The target was a surface antigen domain-containing protein from Burkholderiales, with this sequence: MKRFLTIMVLLGGVATSVQAQSNLRFLQNTPISKFKGADTELLTKALNQALDTGEDGTPVTWKNNDTGSSGSITPSKDPEGRSNCRKALVKNRHQKLYNATEAVFCKANDKWKLVSN

Its binding site combined helices rich in hydrophobic residues with strands whose backbone was open to hydrogen bonding. The starting design was a 65-residue minibinder: DEEIFTANGLLDFLREVAREDRELRRLYDRIFYDNGGEISIEDFIRLLRAASRYSERELERLLRQ

Modelled complex:
Amino acid sequence: MKRFLTIMVLLGGVATSVQAQSNLRFLQNTPISKFKGADTELLTKALNQALDTGEDGTPVTWKNNDTGSSGSITPSKDPEGRSNCRKALVKNRHQKLYNATEAVFCKANDKWKLVSN
Amino acid sequence: DEEIFTANGLLDFLREVAREDRELRRLYDRIFYDNGGEISIEDFIRLLRAASRYSERELERLLRQ
């Protein structure tokens, strides 16, 4: 039963969009909240490697056995066809926590930057 | 079968949360100021980690404002 929704109404809840509720769920159960500095470093290296030299459709993986964290980045073509841009499908895992995020990055001044769509 | 989030959708959401939390807003504004509105890989990860420290109740309360 959805007692959670009833409690929110009784506590003066507001109409929250489906997208906002989905983003809340993302933040509460995200592997990145469990990543240590070494995990974040591995993720960043793998993402840059995938964008710089990765083959479209081929995942670049990373794993930290000390923390139980892991992930993969699968690069692909920019949906808008921009020559300095690539899409990345980023999958992260920590124990039972898992999520997938996609992003488009464009390279400017030798650095990959997240672009707005 | 798997839910895929977009980084831009998450960034827009984090901007709304940051409007109501001074610490997160300060981090968000510093990132934009330092990069002219372009978000690096490292900065996006920093924002996600900072926001993920807040409980579901805290985030819901901030969004109600």

Binder F5 and A7 made backbone hydrogen bonds along the target strand around E102, and the binder's first helix lay against target F26 and L27. Its third helix set I41 against target L47, F105 and W112, and I45, L48 and R49 around target I32. All structures and binding effects here were predicted by computation, not measured. Each mutant was built from and compared with the reference, the best design up to that point. Every change was on the binder.

I4→T + I45→V left predicted affinity about the same. I4 had rested against target L89 and A100 to E102, whereas threonine made a backbone hydrogen bond to target N23 in a shifted pose. The shorter V45 kept target T40 and L43 but no longer reached I32. The starting design remained the reference.

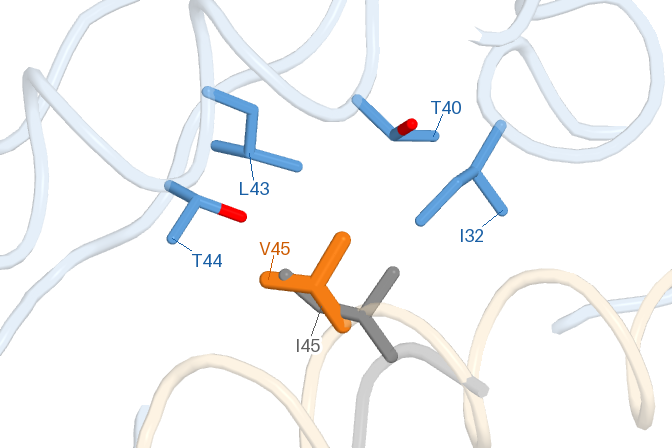
I45→V beside target I32, T40, L43 and T44, with the old side chain gray, the new one orange and target residues blue. Only one of the repeated predictions is pictured each time, with dashes for its possible hydrogen bonds; only those that persist from model to model count as bonds in the text.

I4→Y + E42→Q was predicted to be harmless, though no improvement. The pose moved, tyrosine retained only target E102 among isoleucine's partners, and Q42 let go of target T44. Neither original side chain appeared essential.

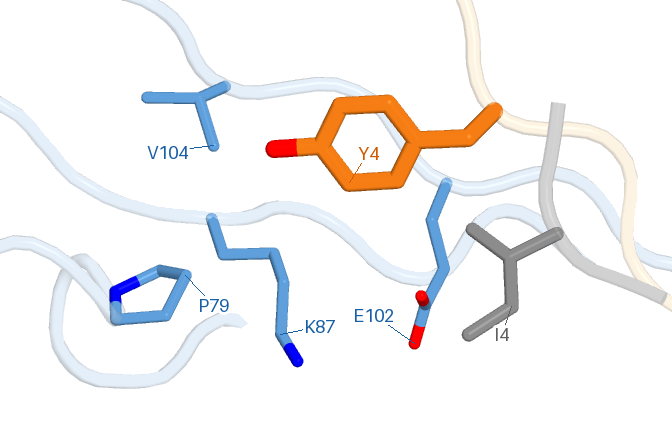
I4→Y near target P79, K87, E102 and V104, with the old binder laid onto the new pose.

With F13→M + R64→M, computed binding held roughly level. Methionine at 13 stayed on target N23 and L27 and traded A20 and L24 for F26, suggesting that a flexible hydrophobic chain could stand in for the ring. Position 64 lost its contact with target G13.

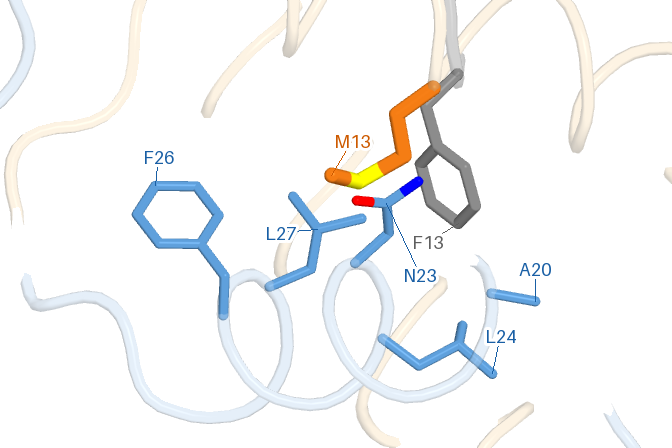
F13→M among target A20, N23, L24, F26 and L27.

L11→R + I45→Q was computed to be unfavorable. As the pose shifted, arginine reached target S116, while glutamine hydrogen-bonded to the backbone of target I32 and F35 but left T40 and L43. Valine had preserved those contacts, so losing nonpolar packing there was a plausible cost, although R11 may have contributed.

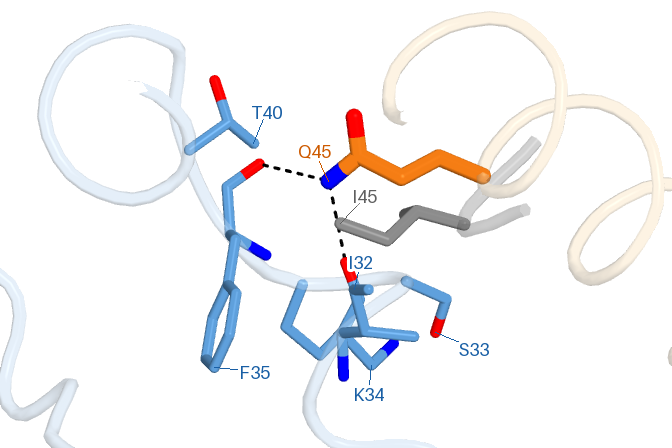
I45→Q near target I32 to F35 and T40, with the old binder laid onto the new pose.

Predicted affinity was lower for T6→E + A7→P + L14→Y. Positions 6 and 14 had only grazed the target, but A7 had made a backbone hydrogen bond with target E102 and touched A103 and L114. Proline, which has no amide hydrogen to donate, kept only A103 and was the likeliest cause.

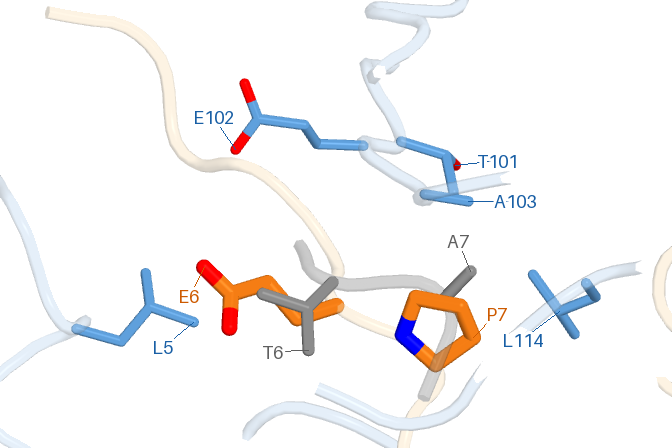
A7→P and T6→E near target T101, E102, A103 and L114.

N8→S + L48→A + E56→Y was inferior by the score. Serine lost asparagine's hydrogen bond to the backbone of target V115, and alanine scarcely reached target I32. Tyrosine added contact with target L24, but the backbone bond to Q28 disappeared. Any of these losses could have mattered.

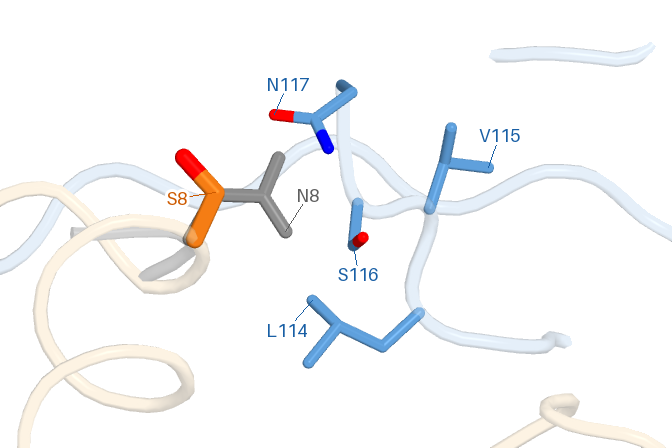
N8→S beside target L114 to N117.

E2→Q + E3→K + L10→V made little difference to computed binding. Position 2 gave up a salt bridge with target K91 and a hydrogen bond to Y98, position 3 remained peripheral, and position 10 withdrew from target N23 and F26. New contacts in the shifted pose, including binder I4 with target A103 and V104, may have compensated.

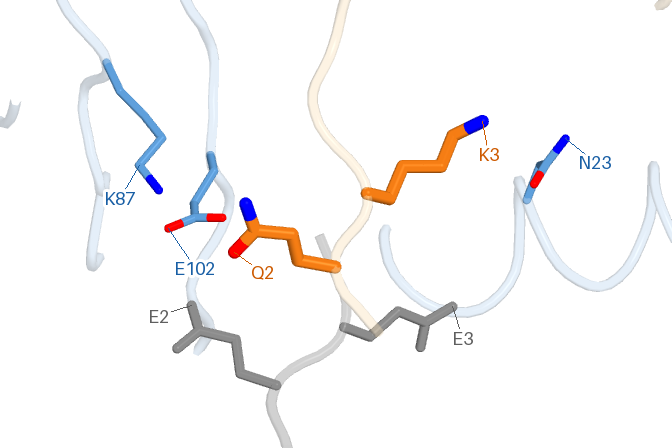
E2→Q and E3→K near target N23, K87 and E102, with the old binder laid onto the new pose.

For I4→N + L48→Q + S55→A, predicted affinity was higher, and this mutant became the reference. In an altered pose, asparagine exchanged isoleucine's broad packing for a hydrogen bond to target E102. Glutamine still lay against target I32 while also bonding to T101, and alanine settled on target L27 where serine had only brushed Q28. Amides meeting polar partners and a methyl meeting leucine all made chemical sense, but their contributions could not be separated.

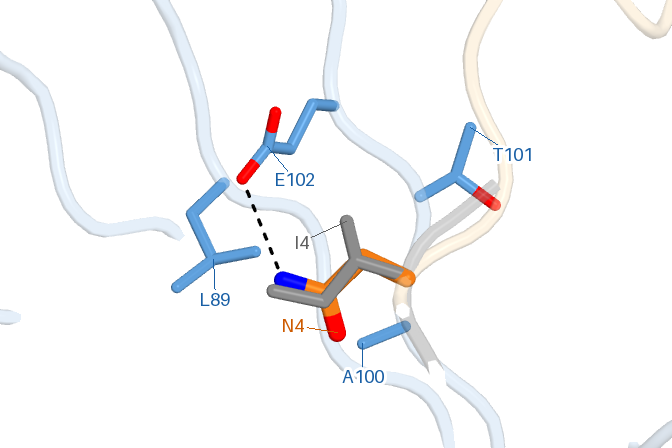
I4→N beside target L89, A100, T101 and E102.

F5→Y + I41→V was predicted to be harmful. Tyrosine preserved the backbone bonds and the contact with target F26 but lost N23 and L27. Valine, a carbon shorter than isoleucine, lost target T44 and W112, probably leaving that largely hydrophobic pocket underfilled.

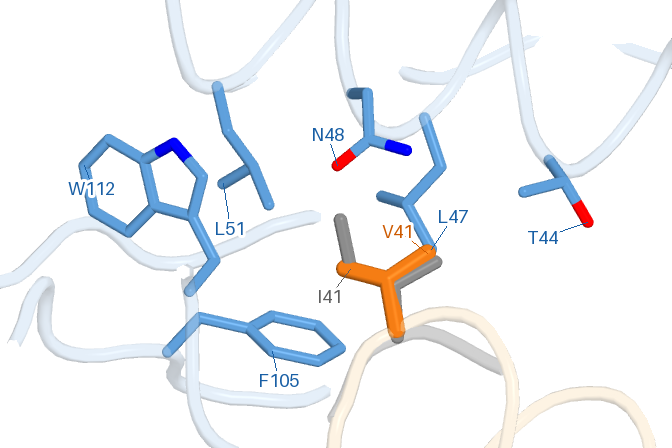
I41→V among target T44, L47, N48, L51, F105 and W112.

Computed binding went down with T6→H + E16→F. Histidine found no lasting partner, and phenylalanine could not reproduce glutamate's hydrogen bond to target S17. The pose also moved, breaking the backbone bonds from binder F5 and A7 to target A100 and E102, so the cost may have been partly indirect.

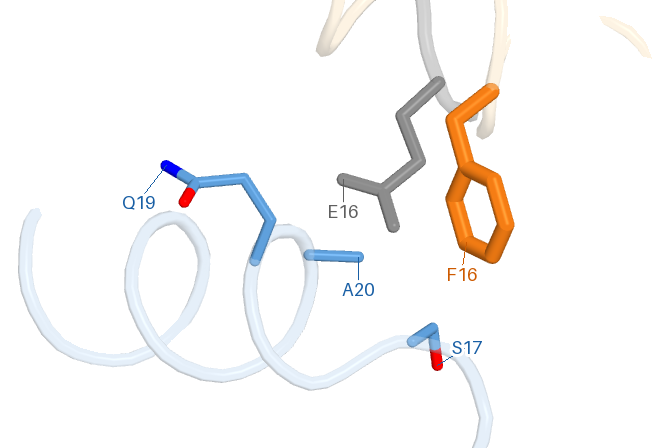
E16→F near target S17, Q19 and A20.

E3→Y + R49→N + S52→V gave far lower predicted affinity. Position 3 was marginal before and after. R49, however, had lain along target I32 and hydrogen-bonded to the backbone of F35, a reach that asparagine lacked. Valine touched target S33 but had no hydroxyl to replace serine's bonds to T30 and the L27 backbone. Removing these polar anchors together probably explained the large drop.

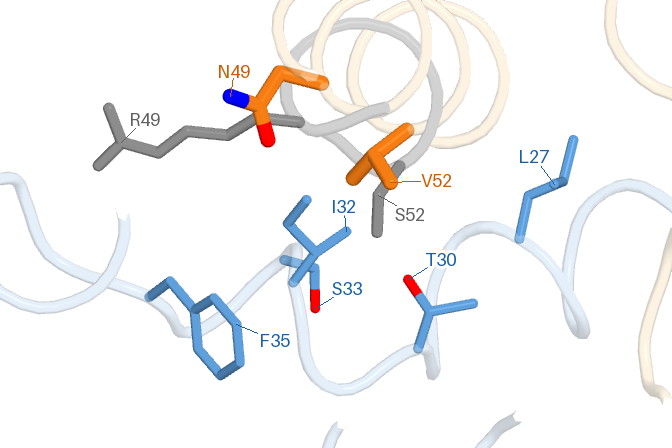
S52→V and R49→N among target L27, T30, I32, S33 and F35.

F5→H + E38→R + I39→L was computed to be unfavorable. The smaller, more polar histidine lost phenylalanine's contacts with target N23, F26 and L27, along with the backbone bond to A100. Arginine stayed beside target K113 but replaced a salt bridge with like charges. Leucine preserved the interactions with target L114, making it the least likely cause.

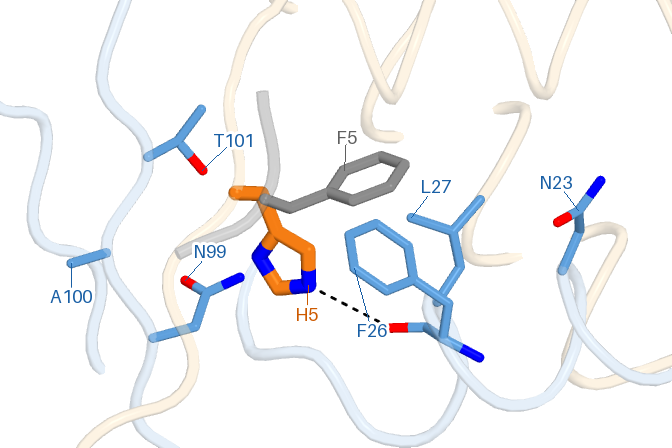
F5→H near target N23, F26, L27 and N99 to T101.

With F5→Y + I45→V, computed binding went up, and both changes joined the reference. Tyrosine left target N23, F26 and L27 for T101 while keeping the backbone bond with E102, and valine retained target T40 and L43 but not T44. The pose shifted, so that binder A7 exchanged target E102 for V115 as its backbone partner and binder N8 paired with target S116. Each change had appeared earlier in other company without a gain, suggesting that the benefit depended on context, perhaps through this new pairing.

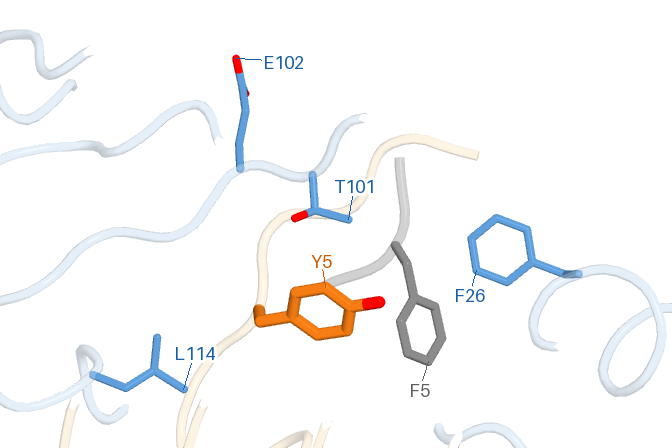
F5→Y near target F26, T101, E102 and L114, with the old binder laid onto the new pose.

E2→N + R49→L + S52→A was inferior by the score. Asparagine removed a negative charge near target E102, which should have eased repulsion. Leucine and alanine still touched target I32 and S33, respectively, but lost the hydrogen bonds to the F35 backbone and T30. Packing alone seemed insufficient at binder positions 49 and 52.

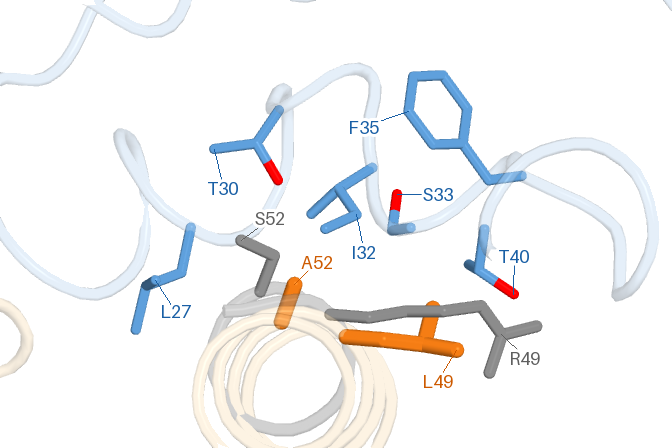
S52→A and R49→L near target T30, I32, S33 and F35.

Predicted affinity fell with D1→Q + I41→V + Y54→F. Position 54 had no stable contact either way, and position 1 lost target F26. Valine fell short of target L51 and W112, again pointing to an underfilled pocket.

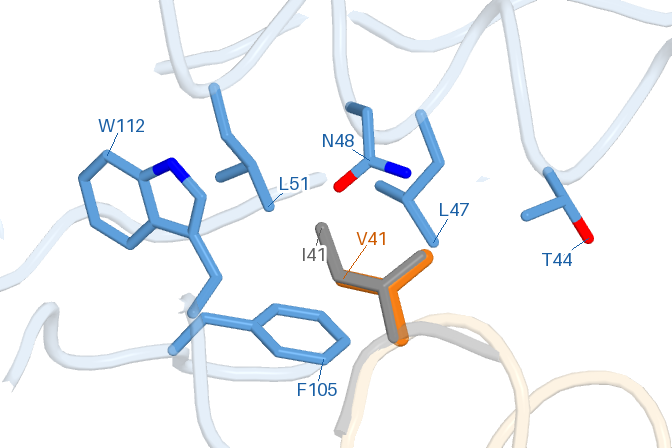
I41→V surrounded by target T44, L47, N48, L51, F105 and W112.

E3→N + I41→V was predicted to be harmful. In a shifted pose, position 3 traded target F26 and its backbone pairing with E102 for hydrogen bonds to R25, Q28 and N99, and binder A7 lost its bond with target V115. Valine gave up target T44, L51 and W112. Although I41→V was never tested alone, every mutant carrying it lost that residue's contact with target W112 and had lower predicted affinity.

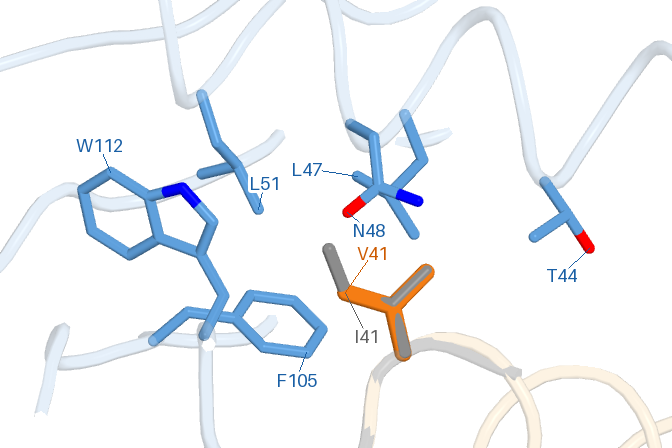
I41→V facing target T44, L47, N48, L51, F105 and W112.

The best design overall carried I4→N + F5→Y + I45→V + L48→Q + S55→A. It was far superior to the start by the score, and its interface was predicted with confidence. Its sequence was: DEENYTANGLLDFLREVAREDRELRRLYDRIFYDNGGEISIEDFVRLQRAASRYAERELERLLRQ

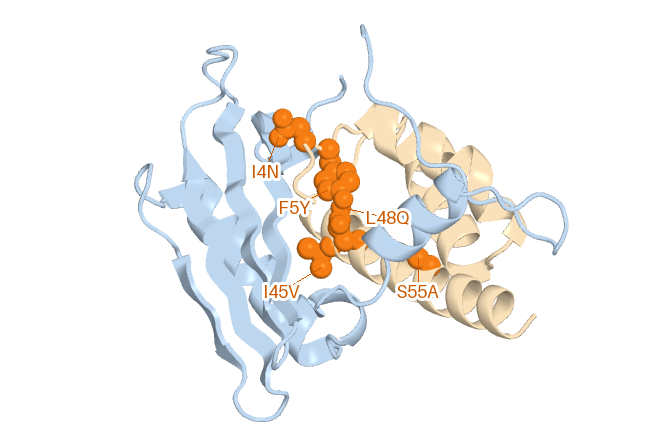
The final complex, with the target pale blue, the binder pale orange and side chains that differ from the start as orange spheres.

Taken together, the predictions favored a hydrophobic center bordered by hydrogen bonds, though every mutant combined changes and so each preference was an inference. At the center, binder I41 was long enough to reach target L51 and W112, binder F44 covered target A103, F105 and L114, and valine or isoleucine at 45 met target T40 and L43. At the border, the predictions favored a long hydrogen-bond donor at binder position 49, a small hydroxyl at 52 and an acid at 38 facing target K113. The best design also had glutamine at 48, alanine at 55, a large aromatic ring at 5, and backbone pairing with target E102 and L114 to S116. Binder positions 4 and 13 seemed more forgiving. The changes to avoid were shortening I41, making position 45 polar, putting proline at 7, reversing the charge at 38 and, above all, stripping the hydrogen bonds from R49 and S52 together.